# Designing a minibinder against Dps

The target is the DNA starvation/stationary phase protection protein Dps from Alphaproteobacteria.

Target sequence: MHQTRNTLSANIRAESVDLLNKHLASAIDLHGQLKQAHWNVRGPNFIALHGLFDKCAAEAETYSDLLAERARGLGGEAEGTVQRAAQFSGLLAYPLGVADGQEHVFAVSGALAAFGESAREAIDRAARLGDADTADLFTEISRNVDQQLWLVESHGAPQ

Starting binder sequence: SHENETPEEREARYKRELAAALKEAAPHLKKFPHSAQIIANAKSPKEGLMLARLFLRLIRLSQQ

Predicted structure:
């Protein structure tokens, strides 16, 4: 931890930084999974899914910035390398060889649901730590992920 | 819902519900090998149940 005049205690800041870096790892992985889906989707809804998955990937990149920069602002290191993401991401591996749009919709929906649940749990954990601003940051991420999940899941509906 | 469960009772409930969801999903999973792989790779009964229920919801919607 670096020295800072931030008024949160060093113990609180250290716990929040760990929570932020855990989700940074998942956000980097999520971005890669969304780009994989964006590149490889085919089928009847191609234009819609191709564009939607890329938009979701851009949002995941925004989450990475929010998480990394909050960790830095608390005096921690942002641990955003691909190797750290591979080691500490909470997401399941995205399968290779998927071409069917409905399998991509399922895989992406699962990843967004898992990331969203973890972000929602992080709201409560940050609040219990006494770091309301980190809880608020996870609240913002959680709302956006819920909206992304809704948009993706809607492509599983009857055509 | 199950607010008074011990952690052990909750885990057992997740396992039972997952087994039921997988039994219902099994005929459909034959068509979706990558979806079956994702569900099989779940790291906990809770995660498996969430994925299996998501899969079934998408299948039910696609049949309307």
């Amino acid at each position: 931890m670096h020295q800072t005049r931030n008024t949160l205690s060093a113990n609180i800041r250290a716990e929040s930084v760990d929570l932020l870096n855990k989700h940074l790892a998942s956000a980097i992985d999520l971005h890669g999974q969304l780009k994989q889906a964006h590149w490889n989707v085919r089928g009847p809804n191609f234009i819609a899914l191709h564009g939607l998955f890329d938009k979701c990937a851009a949002e995941a990149e925004t989450y990475s910035d929010l998480l990394a920069e909050r960790a830095r602002g608390l005096g921690g290191e942002a641990e955003g390398t691909v190797q750290r993401a591979a080691q500490f991401s909470g997401l399941l591996a995205y399968p290779l060889g998927v071409a069917d749009g409905q399998e991509h919709v399922f895989a992406v929906s699962g990843a967004l649901a898992a990331f969203g649940e973890s972000a929602r749990e992080a709201i409560d954990r940050a609040a219990r730590l006494g770091d309301a601003d980190t809880a608020d940051l996870f609240t913002e991420i959680s709302r956006n992920v819920d909206q992304q999940l809704w948009l993706v899941e809607s492509h599983g509906a009857p055509q | 819902s199950h607010e008074n469960e011990t952690p052990e009772e909750r885990e057992a409930r997740y396992k039972r519900e997952l087994a039921a969801a997988l039994k219902e999903a099994a005929p459909h999973l034959k068509k979706f090998p990558h979806s079956a792989q994702i569900i099989a790779n779940a790291k906990s009964p809770k995660e498996g149940l969430m994925l299996a229920r998501l899969f079934l919801r998408l299948i039910r919607l696609s049949q309307q």

All structures and binding effects here are computational predictions rather than experimental measurements.

## Lys43→Val/Leu51→Ala

Does this mutant improve on the parent sequence, meaning the best design so far? No, a large regression is predicted. In the parent, the binder's loop residue Lys43 rests on the target's Leu92, and Leu51, in the binder's third helix, rests on the target's Phe106. The mutant cannot be placed reliably on Dps. Both side chains are shorter, which may cost those contacts.

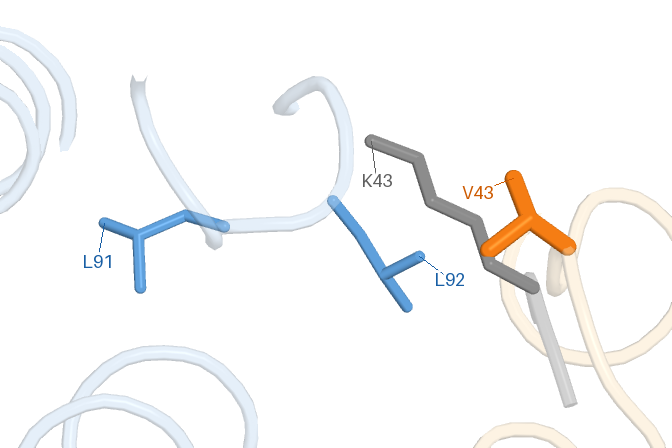
Lys43→Val beside the target's Leu91 and Leu92, with the old side chain gray, the new one orange and target residues blue. Dashes in these pictures mark polar contacts in a single prediction; the discussion ignores those that don't recur across predictions.

## Asn41→Gln

Could this change boost affinity for the target? Yes, it is predicted to. Asn41, in the binder's second helix, only grazes the target's Leu92. Glutamine lies against Leu92 and Ala93 and hydrogen-bonds to the Ala93 backbone. One extra methylene apparently brings the amide within reach of this target loop. The mutant becomes the parent sequence.

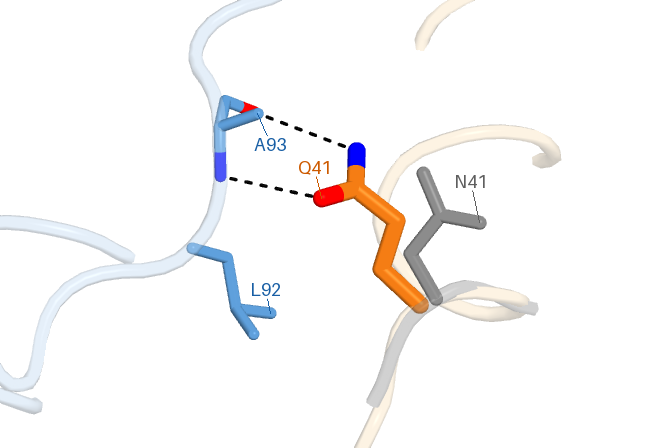
Asn41→Gln with the target's Leu92 and Ala93.

## Phe32→Leu/Gln41→Glu/Leu61→Glu

Does this mutant bind more tightly than the parent sequence? No, predicted binding is weaker. The binder's Leu32 still touches the target's Glu103, Glu61 settles on the target's Ala157, and the binder's Ser62 gains a backbone hydrogen bond to the target's Gly156. Glu41, however, loses the bond to Ala93 and hardly meets Leu92. Glutamate lacks the amide's hydrogen-bond donor, a plausible cause, though it is not tested alone.

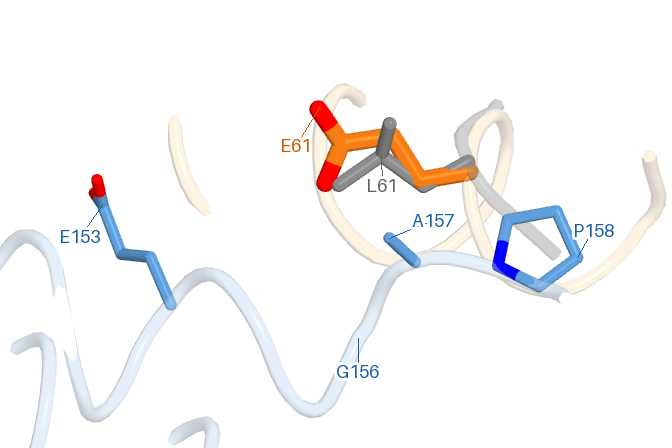
Leu61→Glu near the target's Glu153, Gly156, Ala157 and Pro158.

## Arg57→Glu/Leu58→Phe

Do these changes improve complementarity at the interface? No, modelled binding worsens sharply. In the parent's third helix, Arg57 forms a salt bridge with the target's Glu153, while Leu58 contacts the target's Phe106 and Glu153. No dependable complex emerges for the mutant. Reversing the charge could repel Glu153, and the larger ring could crowd Phe106.

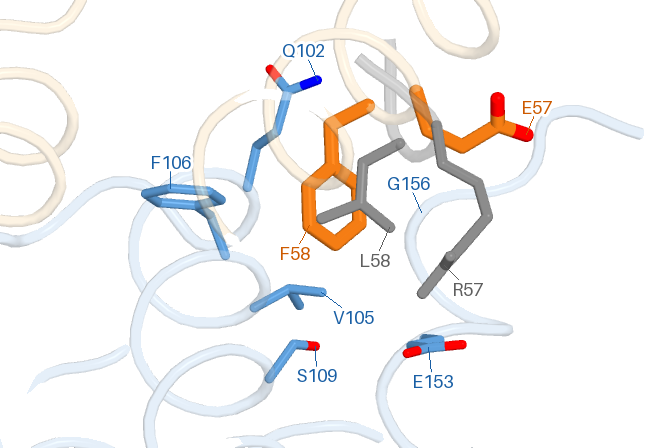
Arg57→Glu/Leu58→Phe with target residues including Phe106 and Glu153.

## Leu58→Gln

Would this mutant bind more weakly or more strongly than the parent sequence? Probably neither, as the predictions are roughly equal. The binder's Gln58 keeps leucine's contact with the target's Phe106, trades Glu153 for Gly156, and hydrogen-bonds to the backbone of the target's Gln102. The new bond may only repay the cost of burying a polar group. The parent keeps leucine.

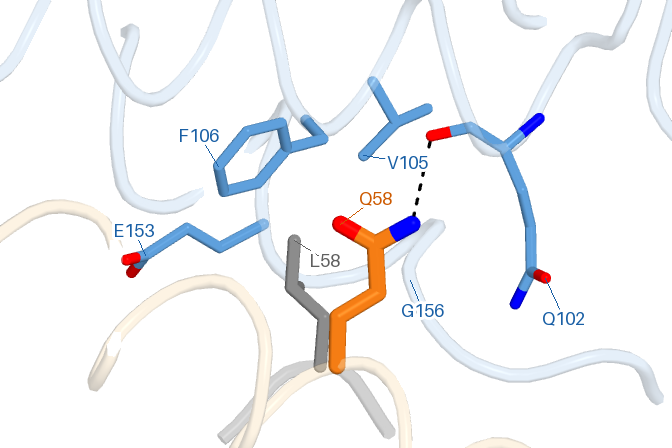
Leu58→Gln among the target's Gln102, Val105, Phe106, Glu153 and Gly156.

## Phe32→Met/His34→Tyr

Does this mutant represent an improvement in binding? Yes, a predicted improvement. In the binder's loop, Met32 touches the target's Gln102 as well as Glu103. In the second helix, Tyr34 covers the target's Pro95, Gly97, Val98 and Glu103, as histidine does, keeping the backbone hydrogen bond to Glu103 but losing the side-chain one. The binder's Gln64 also reaches the target's Pro158. Better packing may outweigh the lost bond, and both changes are carried forward without either earning sole credit.

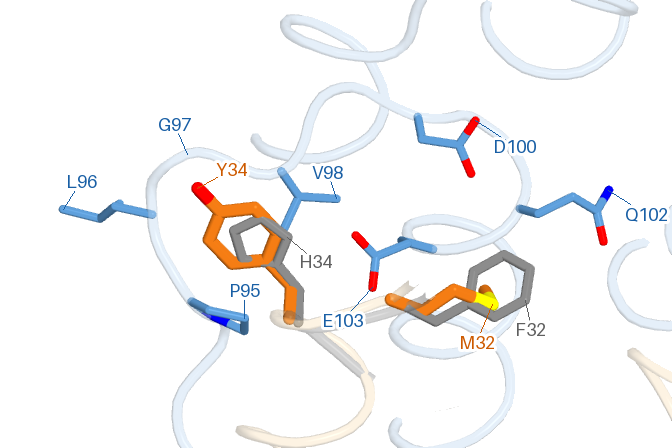
Phe32→Met/His34→Tyr with target residues including Pro95, Val98, Gln102 and Glu103.

## Gln37→Phe/Glu47→Asp

Could these changes raise affinity? No, they are predicted to reduce it greatly. Phe37, in the binder's second helix, lies on the target's Pro95, which glutamine only brushes. But in the third helix, Asp47 gives up glutamate's contact with the target's Leu92 and sits near the target's negatively charged Glu117. The binder's Gln64 also leaves Pro158. Repulsion and lost packing may outweigh the new ring contact.

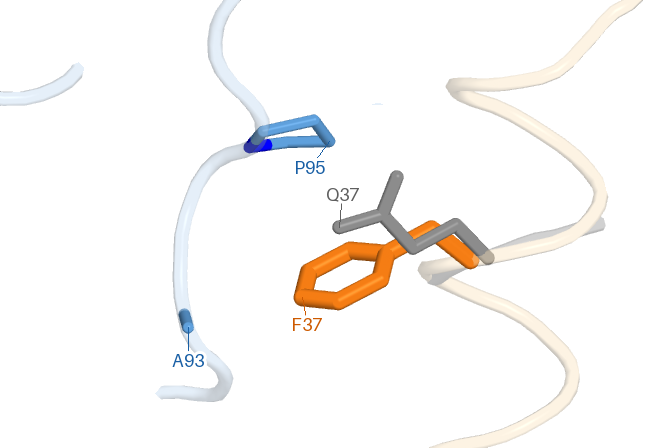
Gln37→Phe beside the target's Ala93 and Pro95.

## Ser35→Ala/Ala42→Gly/Leu61→Trp

Is this mutant a tighter binder than the parent sequence? No, it is expected to bind far more weakly. The parent's Ser35 hydrogen-bonds to the target's Glu103 through both backbone and side chain, and touches Phe106. Its Ala42 skims the target's Leu92, and its Leu61 meets the target's Ala157 and Pro158. The mutant's placement is uncertain. Losing the serine hydroxyl, loosening a loop with glycine or adding tryptophan's bulk could each contribute.

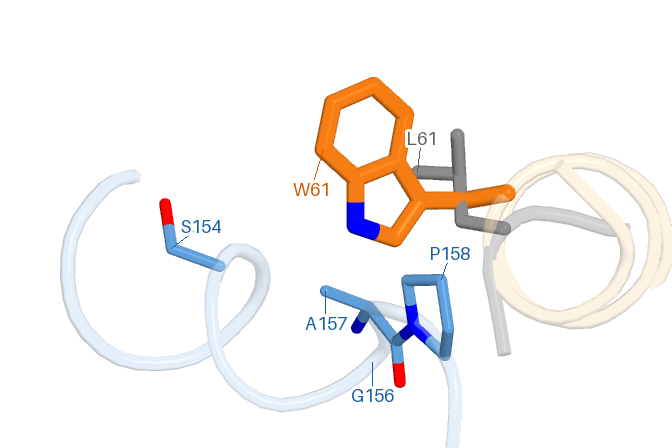
Leu61→Trp near the target's Ser154, Gly156, Ala157 and Pro158.

## Ile39→Val/Lys46→Leu/Leu51→Phe

Do these changes make a better fit with the target? No, computed binding is much worse. The parent's Ile39 and Leu51 both press on the target's Phe106, and its Lys46 forms a salt bridge with the target's Glu117. The mutant finds no convincing binding position. Leucine cannot make that bridge, and the other changes reshape the surface around Phe106, but their effects cannot be separated.

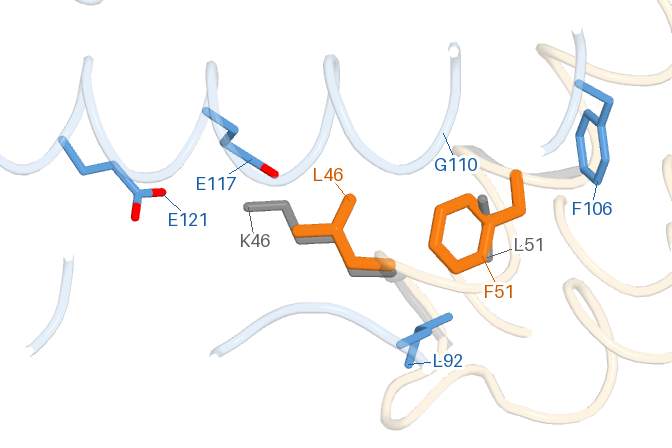
Lys46→Leu/Leu51→Phe laid onto the parent's pose, with the target's Leu92, Phe106, Gly110, Glu117 and Glu121.

## Tyr34→Ser/Ile38→Phe/Lys43→Leu

Would this mutant bind more weakly or more strongly? Much more weakly, the prediction suggests. In the parent, Tyr34 covers the target loop around Pro95, Ile38 fits against the target's Pro95, Phe106 and Ala107, and Lys43 touches the target's Leu92. No trustworthy arrangement is found for the mutant. Serine probably leaves the loop uncovered, while phenylalanine may be too large for isoleucine's space.

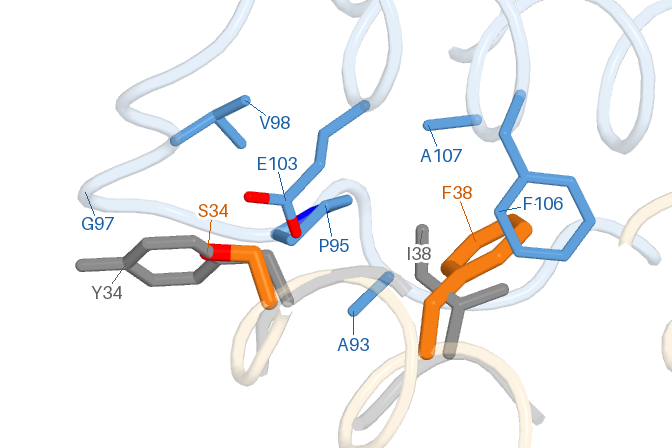
Tyr34→Ser/Ile38→Phe with target residues including Pro95, Val98, Phe106 and Ala107.

## Leu51→Tyr/Leu58→Gln

Does this mutant improve binding to the target? Yes, according to the prediction. Where the binder's Leu51 touches only Phe106, tyrosine also reaches the target's Leu92 and Gly110 and hydrogen-bonds to the Gly110 backbone. The binder's Gln58 keeps leucine's contacts with the target's Val105 and Phe106, drops Glu153, and hydrogen-bonds to the Gln102 side chain and the Gln102 and Phe106 backbones. The binder's Met50 gains the target's Ala114, while its Lys43 and Gln64 lose their contacts.

Leu58→Gln alone is neutral in an earlier parent, which points to tyrosine or to the combination. Both changes enter the parent sequence.

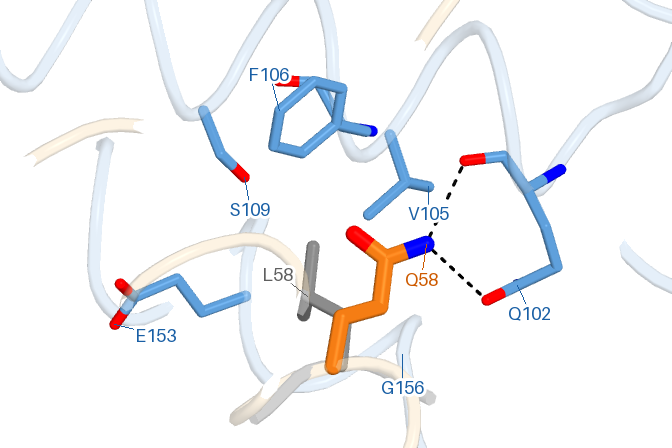
Leu58→Gln with target residues including Gln102, Val105 and Phe106.

## Pro27→Lys/Met50→Phe/Leu54→Ile

Could these changes boost affinity? Yes, stronger binding is predicted. Position 27, in the binder's first helix, makes no steady target contact with either residue. In the third helix, Phe50 extends methionine's coverage of the target's Ala113 and Ala114 to Glu117, and those small alanines plausibly leave room for a ring. Ile54 keeps the target's Phe106 but loses Ser109 and Glu153. The binder's Glu47 leaves Leu92, and its Tyr51 loses both Phe106 and the bond to Gly110. With these losses, the contacts do not fully explain the gain. All three changes are kept.

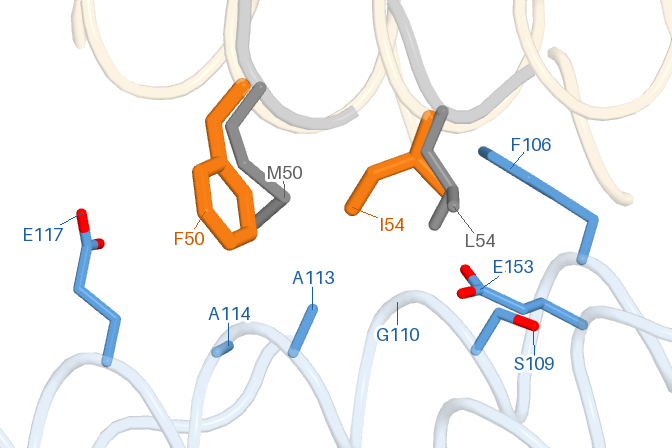
Met50→Phe/Leu54→Ile with target residues including Phe106, Ala113, Ala114 and Glu117.

## Gln41→Val

Does this mutant bind more tightly than the parent sequence? No, predicted binding is far weaker, and no reliable complex forms in the model. Short, branched valine cannot reproduce the hydrogen bond from the binder's Gln41 to the target's Ala93, and probably covers less of Leu92. This lone change shows how sensitive the position is.

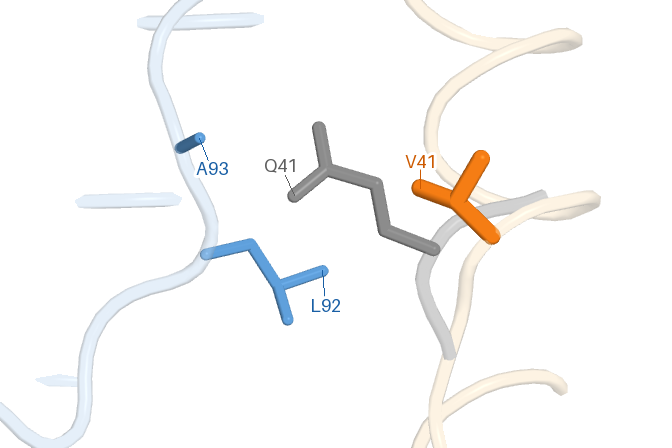
Gln41→Val laid onto the parent's pose, beside the target's Leu92 and Ala93.

## Gln41→Met/Tyr51→Leu

Do these changes improve complementarity? No, modelled binding falls steeply, leaving the binder's position in doubt. Methionine has glutamine's reach but no amide to bond with the target's Ala93. Leucine may not replace tyrosine's coverage of the target's Leu92 and Gly110, although earlier parents accommodate it. Either change could be responsible.

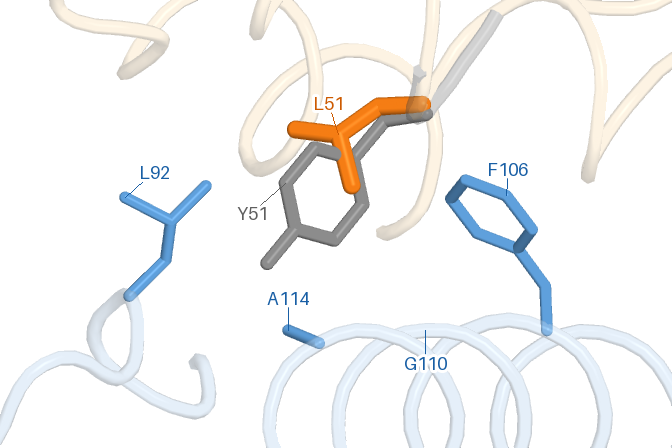
Tyr51→Leu laid onto the parent's pose, with the target's Leu92, Phe106, Gly110 and Ala114.

## Ser35→Asp/Gln37→Met

Would this mutant be a weaker or a stronger binder? Far weaker, as predicted, with no credible placement on Dps. The parent's Ser35 hydrogen-bonds to the target's Glu103, whereas its Gln37 has only a glancing contact with the target's Pro95. Aspartate would put a negative charge beside Glu103, making it the likelier cause.

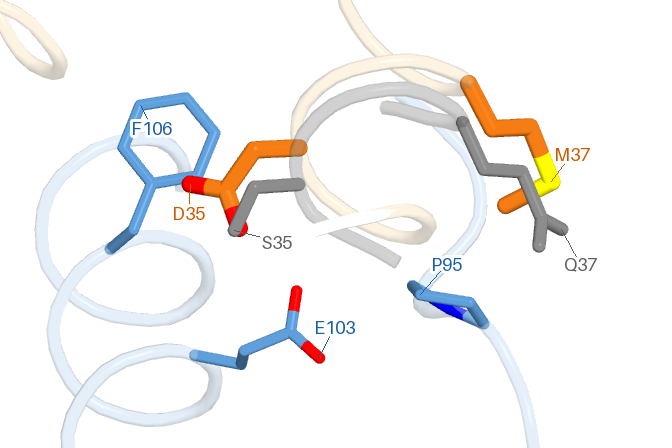
Ser35→Asp/Gln37→Met laid onto the parent's pose, with the target's Pro95, Glu103 and Phe106.

## Tyr34→Trp/Lys43→Thr

Does this mutant represent an improvement? No, a regression is predicted. The binder's Trp34 keeps most of tyrosine's contacts, loses the target's Val98, and adds the target's Tyr94, Leu96, Ala99 and His104. The binder's Gln37 settles onto Pro95, while Thr43 loses lysine's faint contact with the target's Leu92. The contacts do not explain the decline, and touching more residues need not mean fitting better.

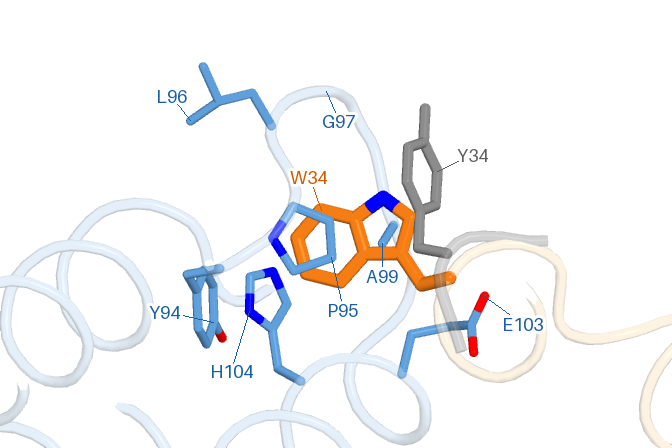
Tyr34→Trp with target residues including Tyr94, Pro95, Leu96, Glu103 and His104.

## What Dps wants from a binder

The best design carries Pro27→Lys/Phe32→Met/His34→Tyr/Asn41→Gln/Met50→Phe/Leu51→Tyr/Leu54→Ile/Leu58→Gln. It is predicted to bind far better than the starting binder, with a confidently modelled interface.

Final binder sequence: SHENETPEEREARYKRELAAALKEAAKHLKKMPYSAQIIAQAKSPKEGLFYARIFLRQIRLSQQ

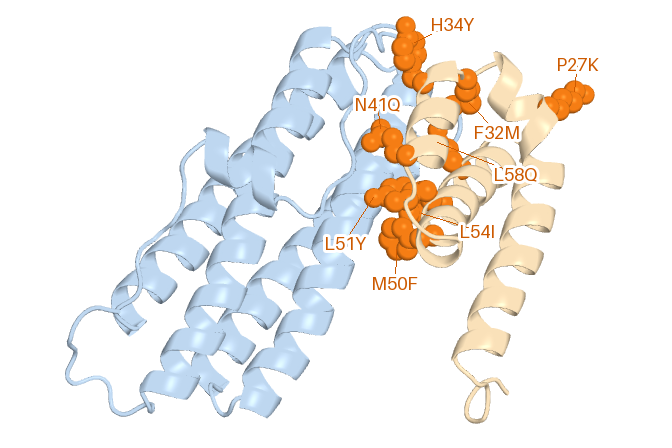
The final complex, with the target pale blue, the binder pale orange and side chains that differ from the start as orange spheres.

The predictions favor a largely hydrophobic surface around the target's Phe106, supplied by the binder's Ile38, Ile39, Ile54 and Phe55. Aromatic rings spread outward from it: the binder's Tyr34 over the target's Pro95 loop, Tyr51 over Leu92 and Gly110, and Phe50 over Ala113 and Ala114. The binder's flexible Met32 lies along the target's Gln102 and Glu103.

They also favor neutral hydrogen-bond donors of the right length: the binder's Ser35 for the target's Glu103, Gln58 for Gln102 and the nearby backbone, and Gln41 for the Ala93 backbone. Gln41 has the clearest support, from changes made at that position alone.

The predictions argue against losing that amide, placing acidic side chains near the target's Glu103, Glu117 or Glu153, shrinking the binder's Tyr34, or enlarging its Ile38. Apart from the first, these cautions are inferred from mutants with several changes.